User: The target is a sensor histidine kinase from Streptosporangiaceae.

Target sequence: LAPQPCLARLDDLVDQMRAAGLDVRLNVEGEPVPLPAGLDLSAYRIVQEALANTLRHAGPTGVGVTIAYRPRVLSLEILDQGPRVGRTGHGGGAGHGLIGMRERVALFQGRLSTGPLPGGGYGVRVTLPLAARVRPGEVVT

Starting binder: DLEEDLKVALEDLRWVIGIFVLSMMYYKEQFEKIRKKAEEGDENAEKEAEELAKEMEDQIKEYKKAFEDTLKAIEEVLEEMEEEEEEEEQ

Predicted starting complex, target first:
Amino acid sequence: LAPQPCLARLDDLVDQMRAAGLDVRLNVEGEPVPLPAGLDLSAYRIVQEALANTLRHAGPTGVGVTIAYRPRVLSLEILDQGPRVGRTGHGGGAGHGLIGMRERVALFQGRLSTGPLPGGGYGVRVTLPLAARVRPGEVVT
Amino acid sequence: DLEEDLKVALEDLRWVIGIFVLSMMYYKEQFEKIRKKAEEGDENAEKEAEELAKEMEDQIKEYKKAFEDTLKAIEEVLEEMEEEEEEEEQ
């Protein structure tokens, strides 16, 4: 009976991450449309894993999340600001949860681009192809 | 719609290039920190530089894969567009 995680519930995820110390800024571009359930869940998990990686590697910091609904793709971008003070980590993203993310992206024949950023941050960009057009606001079962 | 597929692949190409540039700037920052340690007499600075260089090489391999995947997507769309034009002429 508990709701399945999905992109419509991202505000709940963001609230949880803010309670854990992340300064999350969420931007949604384009008109949100219903997505196939497997794709929706995978996109949610990708964002969740990216935010969890930020908290694990950088601790409390700023992170921007952008979800872009395009006619034939869903794009995800997560950019964090890296450790604030006193943390000495290699911000190179050496396999810290990215294996699961690569597997999820591959399931949908998507594209993944990641890497460390100046100042010790990390960037993640994912493009997930959509199987079919879905009209804005239409519910798909 | 092949035009939309091409537009998305070109946007992905832009992101791949942007992430590469930003990541190289990150490595520049880290090498400069190591250089300062060497100037202060840190005996481990050279080893740290070698380890960072290996990390950078691994990142470059990931960049090449992302770049090649994106270029392949662009080529496939362009080939499909040419095939549609040839069929319409016949």

Model: Every structure and binding outcome here comes from computation rather than experiment.

User: Does Y26Q+E62V sacrifice predicted binding strength?

Model: Yes, predicted strength drops. In the binder, Y26 on helix 1 lies against target P116, L117 and G120, and E62 on helix 2 forms a salt bridge with target R102. The variant gives up an aromatic ring and a negative charge, and has no reliable placement. Either edit could be responsible, so the starting binder remains the working design.

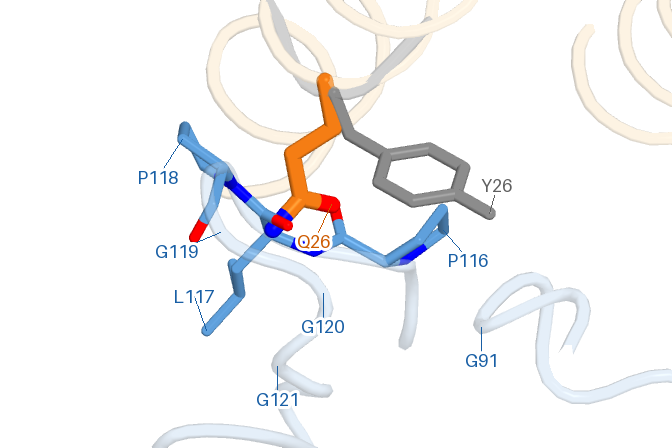
Y26Q overlaid on the earlier pose near target P116, L117 and G120, with the old side chain gray, the new one orange and target residues blue. Throughout, dashed lines are the polar contacts of just the one model drawn; only those that persist from model to model count as bonds in the text.

User: True or false: the A9L variant is predicted to bind less tightly than the working design.

Model: True, it is expected to bind less tightly. Binder A9, on helix 1, only grazes target R111, yet leucine leaves the docking uncertain. Crowding is possible, but so faint a contact explains little.

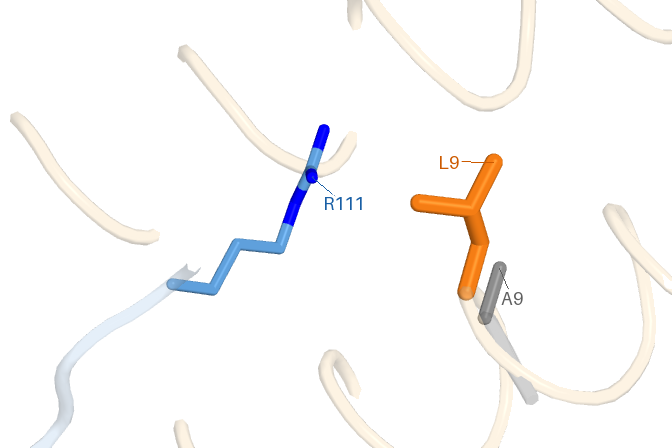
A9L beside target R111.

User: How would binding shift with I19K+Y27E+E62T+A73R?

Model: It would likely weaken, with no dependable binding arrangement. Binder I19 and Y27 cover target G115, L117 and P116, a nonpolar stretch ill suited to charges. Binder E62 loses the charge that pairs with target R102, and A73R puts a positive charge near target R111. Any of these could hurt.

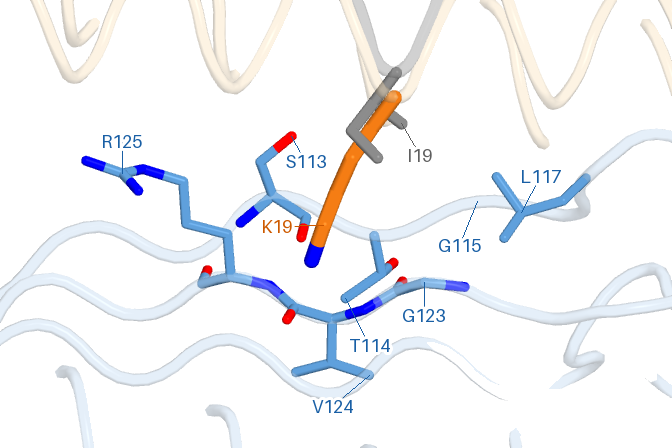
I19K overlaid on the earlier pose near target G115 and L117.

User: Does Q59A cost binding strength?

Model: Yes, the prediction is weaker and the pose unresolved. Binder Q59, on helix 2, hydrogen-bonds to the backbone of target T114 and rests against P116. Alanine has neither the reach nor the amide, which suggests that this link helps position the helix.

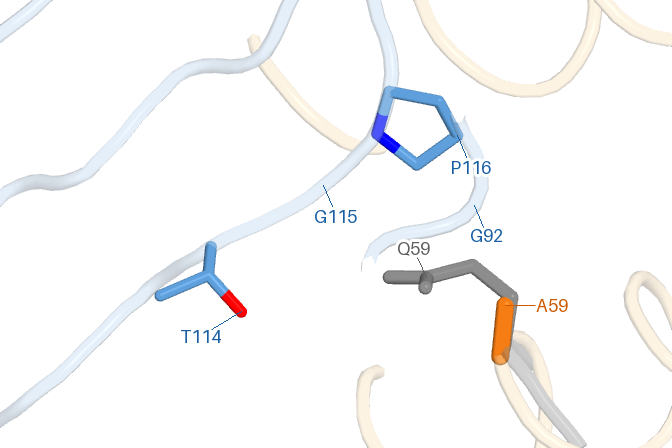
Q59A overlaid on the earlier pose near target T114 and P116.

User: True or false: D12L+L22F lowers predicted affinity.

Model: True, it falls, and no clear complex emerges. Binder D12 forms salt bridges with target R111 and R125 and a hydrogen bond with T127, none of which leucine can make. Binder L22 fits against target L117 and P118, where phenylalanine may be too bulky. The two effects cannot be separated.

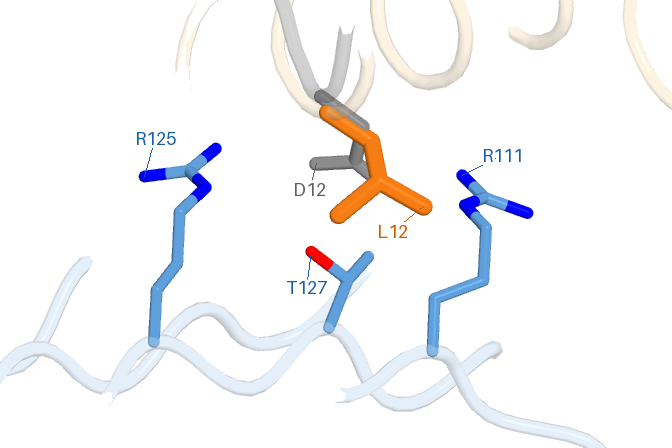
D12L overlaid on the earlier pose among target R111, R125 and T127.

User: What would I19V do to binding?

Model: It would likely weaken it. Binder I19 nestles against target G115 and L117 from helix 1. Valine is just one carbon smaller, yet the placement becomes unreliable, so reach probably matters here as well as nonpolar character.

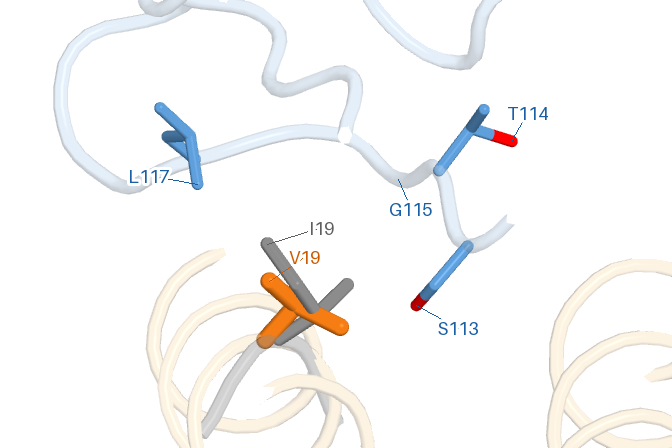
I19V overlaid on the earlier pose near target G115 and L117.

User: Is strength sacrificed with E4K+A9T+Y26H+E29Q?

Model: Yes, modelled binding is weaker, with no settled pose. Binder E4 touches target R72, which could repel lysine, and A9T adds bulk near target R111. Binder Y26H shrinks the ring over target P116 and L117, while E29Q alters a residue that meets target P118 and hydrogen-bonds to the G119 backbone. No single edit can be blamed.

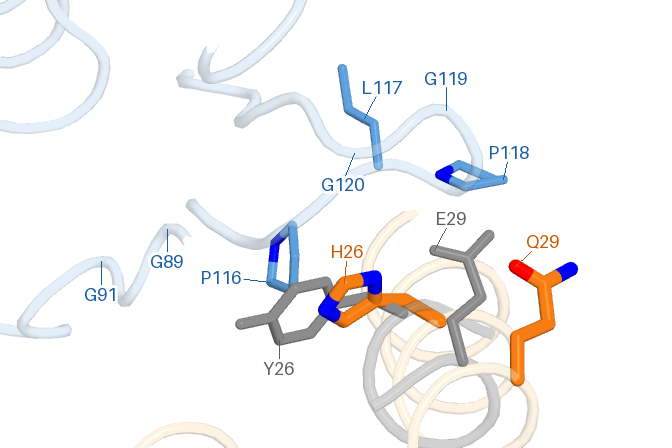
Y26H and E29Q beside target P116, L117, P118 and G119.

User: True or false: E55L binds less tightly than the working design.

Model: True, according to the prediction, and its docking is uncertain. Binder E55, on helix 2, merely brushes G92 in a target loop. A polar residue may suit this edge better, though the contact does not account for the loss.

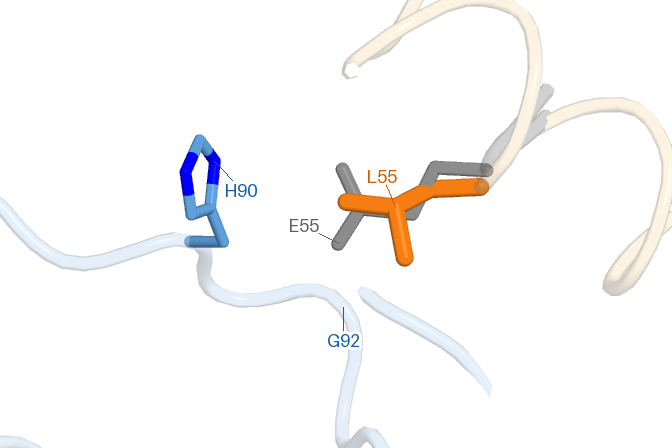
E55L overlaid on the earlier pose near target H90 and G92.

User: How would binding respond to E4M+D5S?

Model: It would probably weaken. Binder E4 and D5 both lie against target R72, with D5 making a salt bridge. The variant cannot be placed reliably, plausibly because it strips negative charge from beside an arginine-bearing loop.

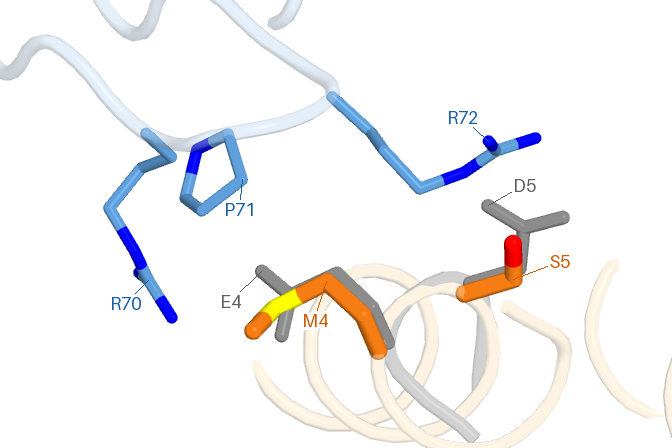
E4M and D5S overlaid on the earlier pose near target R70, P71 and R72.

User: Does S23Y+Y26I give up binding strength?

Model: Yes, predicted strength declines, and the fit is undefined. Binder S23 sits tight against target P116, hydrogen-bonding to its backbone, so tyrosine may have no room. Isoleucine also removes the broad ring of binder Y26. Every Y26 replacement so far fares worse, but always alongside other edits.

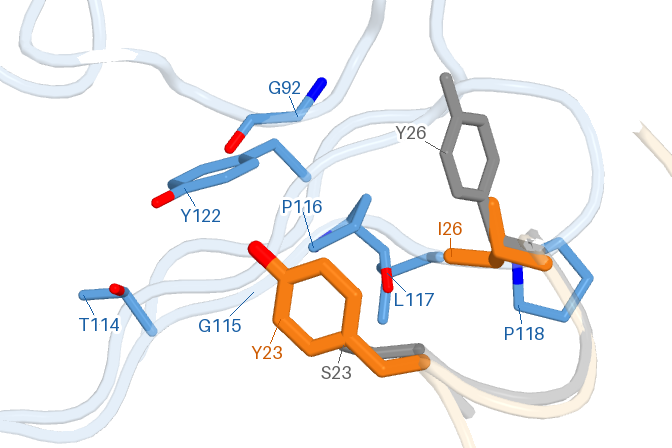
S23Y and Y26I overlaid on the earlier pose near target P116, L117 and P118.

User: True or false: V8T loosens predicted binding.

Model: True, it is computed to be looser, without a trustworthy pose. Binder V8 meets target V73 in a small hydrophobic contact. Threonine has nearly the same shape but trades a methyl for a hydroxyl, so polarity is the likely problem.

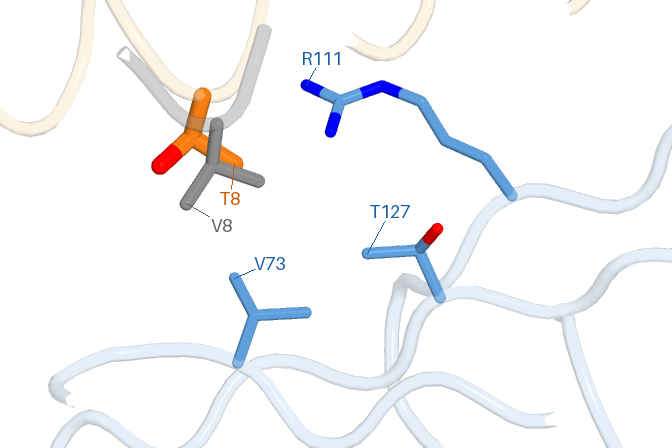
V8T near target V73, R111 and T127.

User: How would binding change with E11L?

Model: It would likely weaken. Binder E11, on helix 1, makes a salt bridge with target R70. Leucine cannot, and the modelled placement turns doubtful, suggesting that this charge pair helps hold the helix.

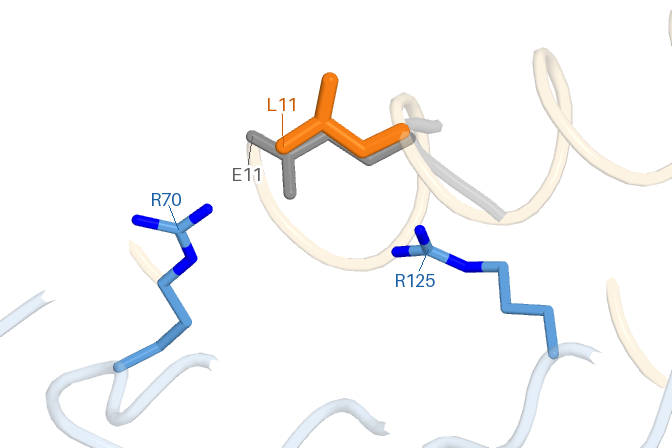
E11L near target R70 and R125.

User: Does D1N+E55A+E62A+T70I sacrifice strength?

Model: Yes, binding is predicted to weaken, with no convincing pose. Binder D1, E55 and T70 only skim target R72, G92 and R111, respectively. Losing binder E62's salt bridge to target R102 is a plausible cause, but it is not isolated. The working design is still the starting binder.

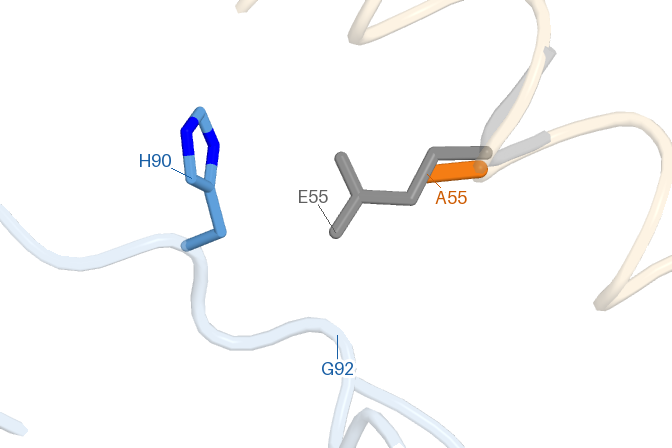
E55A overlaid on the earlier pose near target H90 and G92.

User: True or false: A66S binds less tightly than the working design.

Model: False; it is predicted to bind far more tightly. Binder A66, on helix 2, hardly reaches target L112. Serine hydrogen-bonds to both the L112 backbone and target R102, and binder K65 now leans on R102 too. The small hydroxyl probably helps seat the helix against the target's strand. A66S joins the working design.

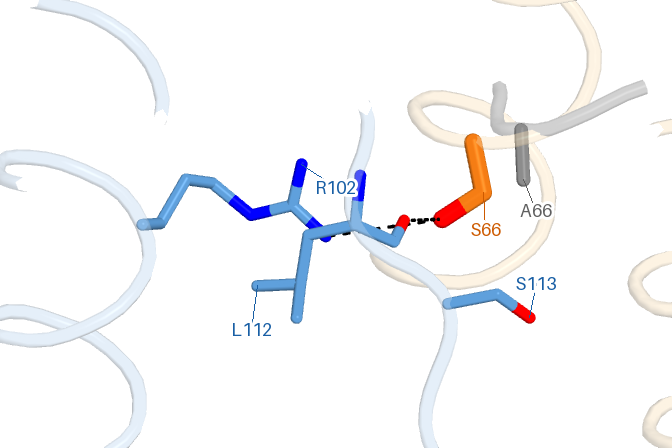
A66S beside target R102, L112 and S113.

User: How would binding shift with V16A+Y63Q?

Model: It would probably strengthen greatly. Binder Y63 rests on target G115, whereas glutamine hydrogen-bonds to the backbone of target T114. Binder E62 also gains a backbone hydrogen bond with target R102. Binder position 16 just grazes target S113 before and after. The glutamine bond is an appealing explanation, but the smaller alanine could also ease the fit. Both edits are carried forward.

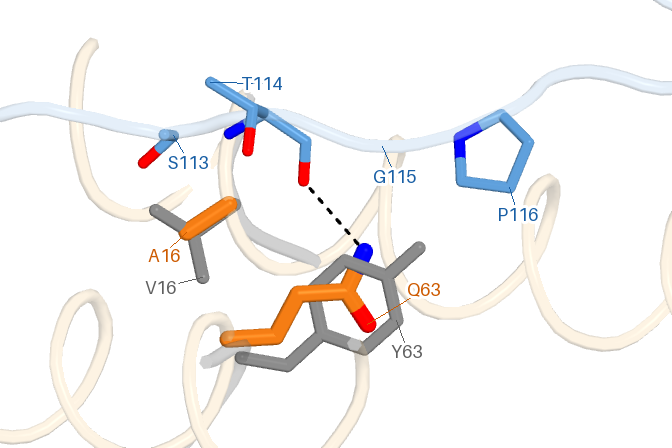
Y63Q and V16A near target S113, T114, G115 and P116.

User: Does N44D+K65R+S66A+T70I cost strength?

Model: No, predicted strength improves, and this becomes the working design. Binder I70 now presses against target R111, which threonine scarcely reached, and binder W15 gains a hydrogen bond to target E77. Binder position 44 stays clear of the target.

These gains may outweigh some apparent costs. Binder A66 keeps contact with target S113 but loses serine's hydrogen bonds, binder E62 loses its backbone bond, and binder R65 sits near the like charge of target R102. T70I also appears in an earlier, weaker variant, so it cannot take the credit alone.

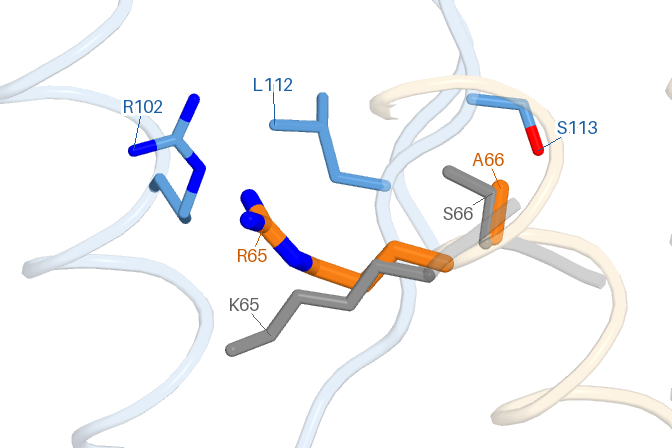
S66A and K65R near target R102, L112 and S113.

User: True or false: V8E+E55N+Q59F+R65Y lowers predicted affinity.

Model: True, it falls sharply, and no credible pose remains. Binder V8E puts a charge against target V73, and Q59F removes the amide that bonds to the target T114 backbone. Both echo earlier single-edit losses. Binder E55N shortens a residue that now hydrogen-bonds to target H90. R65Y removes a like charge near target R102, but any benefit is hidden. The working design stands.

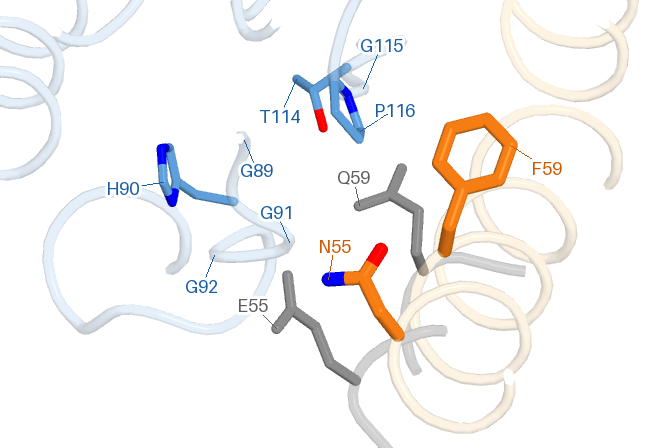
Q59F and E55N near target H90, T114 and P116.

User: What would D5M+L22H do to binding?

Model: It would likely weaken it. Binder M5 still touches target R72 but loses the salt bridge, while binder H22 keeps target P118 and loses L117. The contacts of binder E4 with target R72, W15 with E77 and I19 with L117 also go. New ones, from binder D1 to target R72 and binder V8 to target R70, apparently do not compensate. Neither edit is kept.

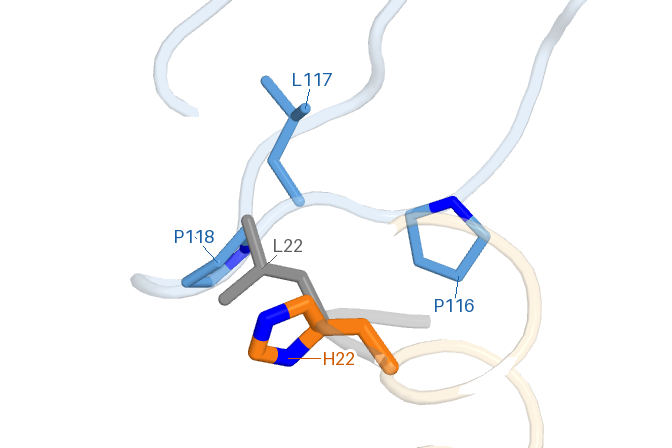
L22H beside target P116, L117 and P118.

User: Which design is best overall?

Model: The one carrying V16A+N44D+Y63Q+K65R+T70I, with position 66 back to alanine. It has a confidently modelled interface and is predicted to bind far better than the start.

Final binder: DLEEDLKVALEDLRWAIGIFVLSMMYYKEQFEKIRKKAEEGDEDAEKEAEELAKEMEDQIKEQKRAFEDILKAIEEVLEEMEEEEEEEEQ

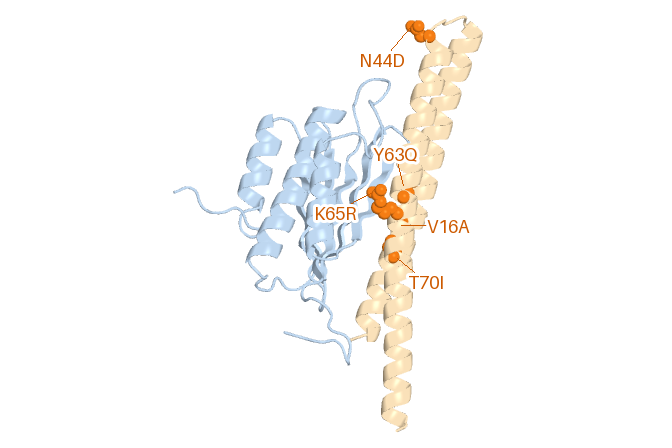
The final complex, with the target pale blue, the binder pale orange and side chains that differ from the start as orange spheres.

User: What does this target want from a binder?

Model: The predictions favor acids facing its arginines: binder E4 and E11 at target R70, D5 at R72, D12 at R111 and R125, E62 at R102 and E80 at R135. Of these, only E11 is tested alone.

They also favor close-fitting nonpolar side chains on binder helix 1, with V8 against target V73 and I19, L22, Y26 and Y27 along target G115 to G120. Small binder S23 fits against target P116, and binder W15 spans target E77 to R125.

On binder helix 2, they favor polar groups that reach the target, with Q59 and Q63 bonding to the T114 backbone and E55 to H90. Binder position 66 suits a small residue: serine helps greatly on its own, yet the best design has alanine alongside I70.

The predictions argue against neutralizing the paired acids, adding polarity at binder position 8, shortening positions 19 or 59, and putting leucine at positions 9 or 55.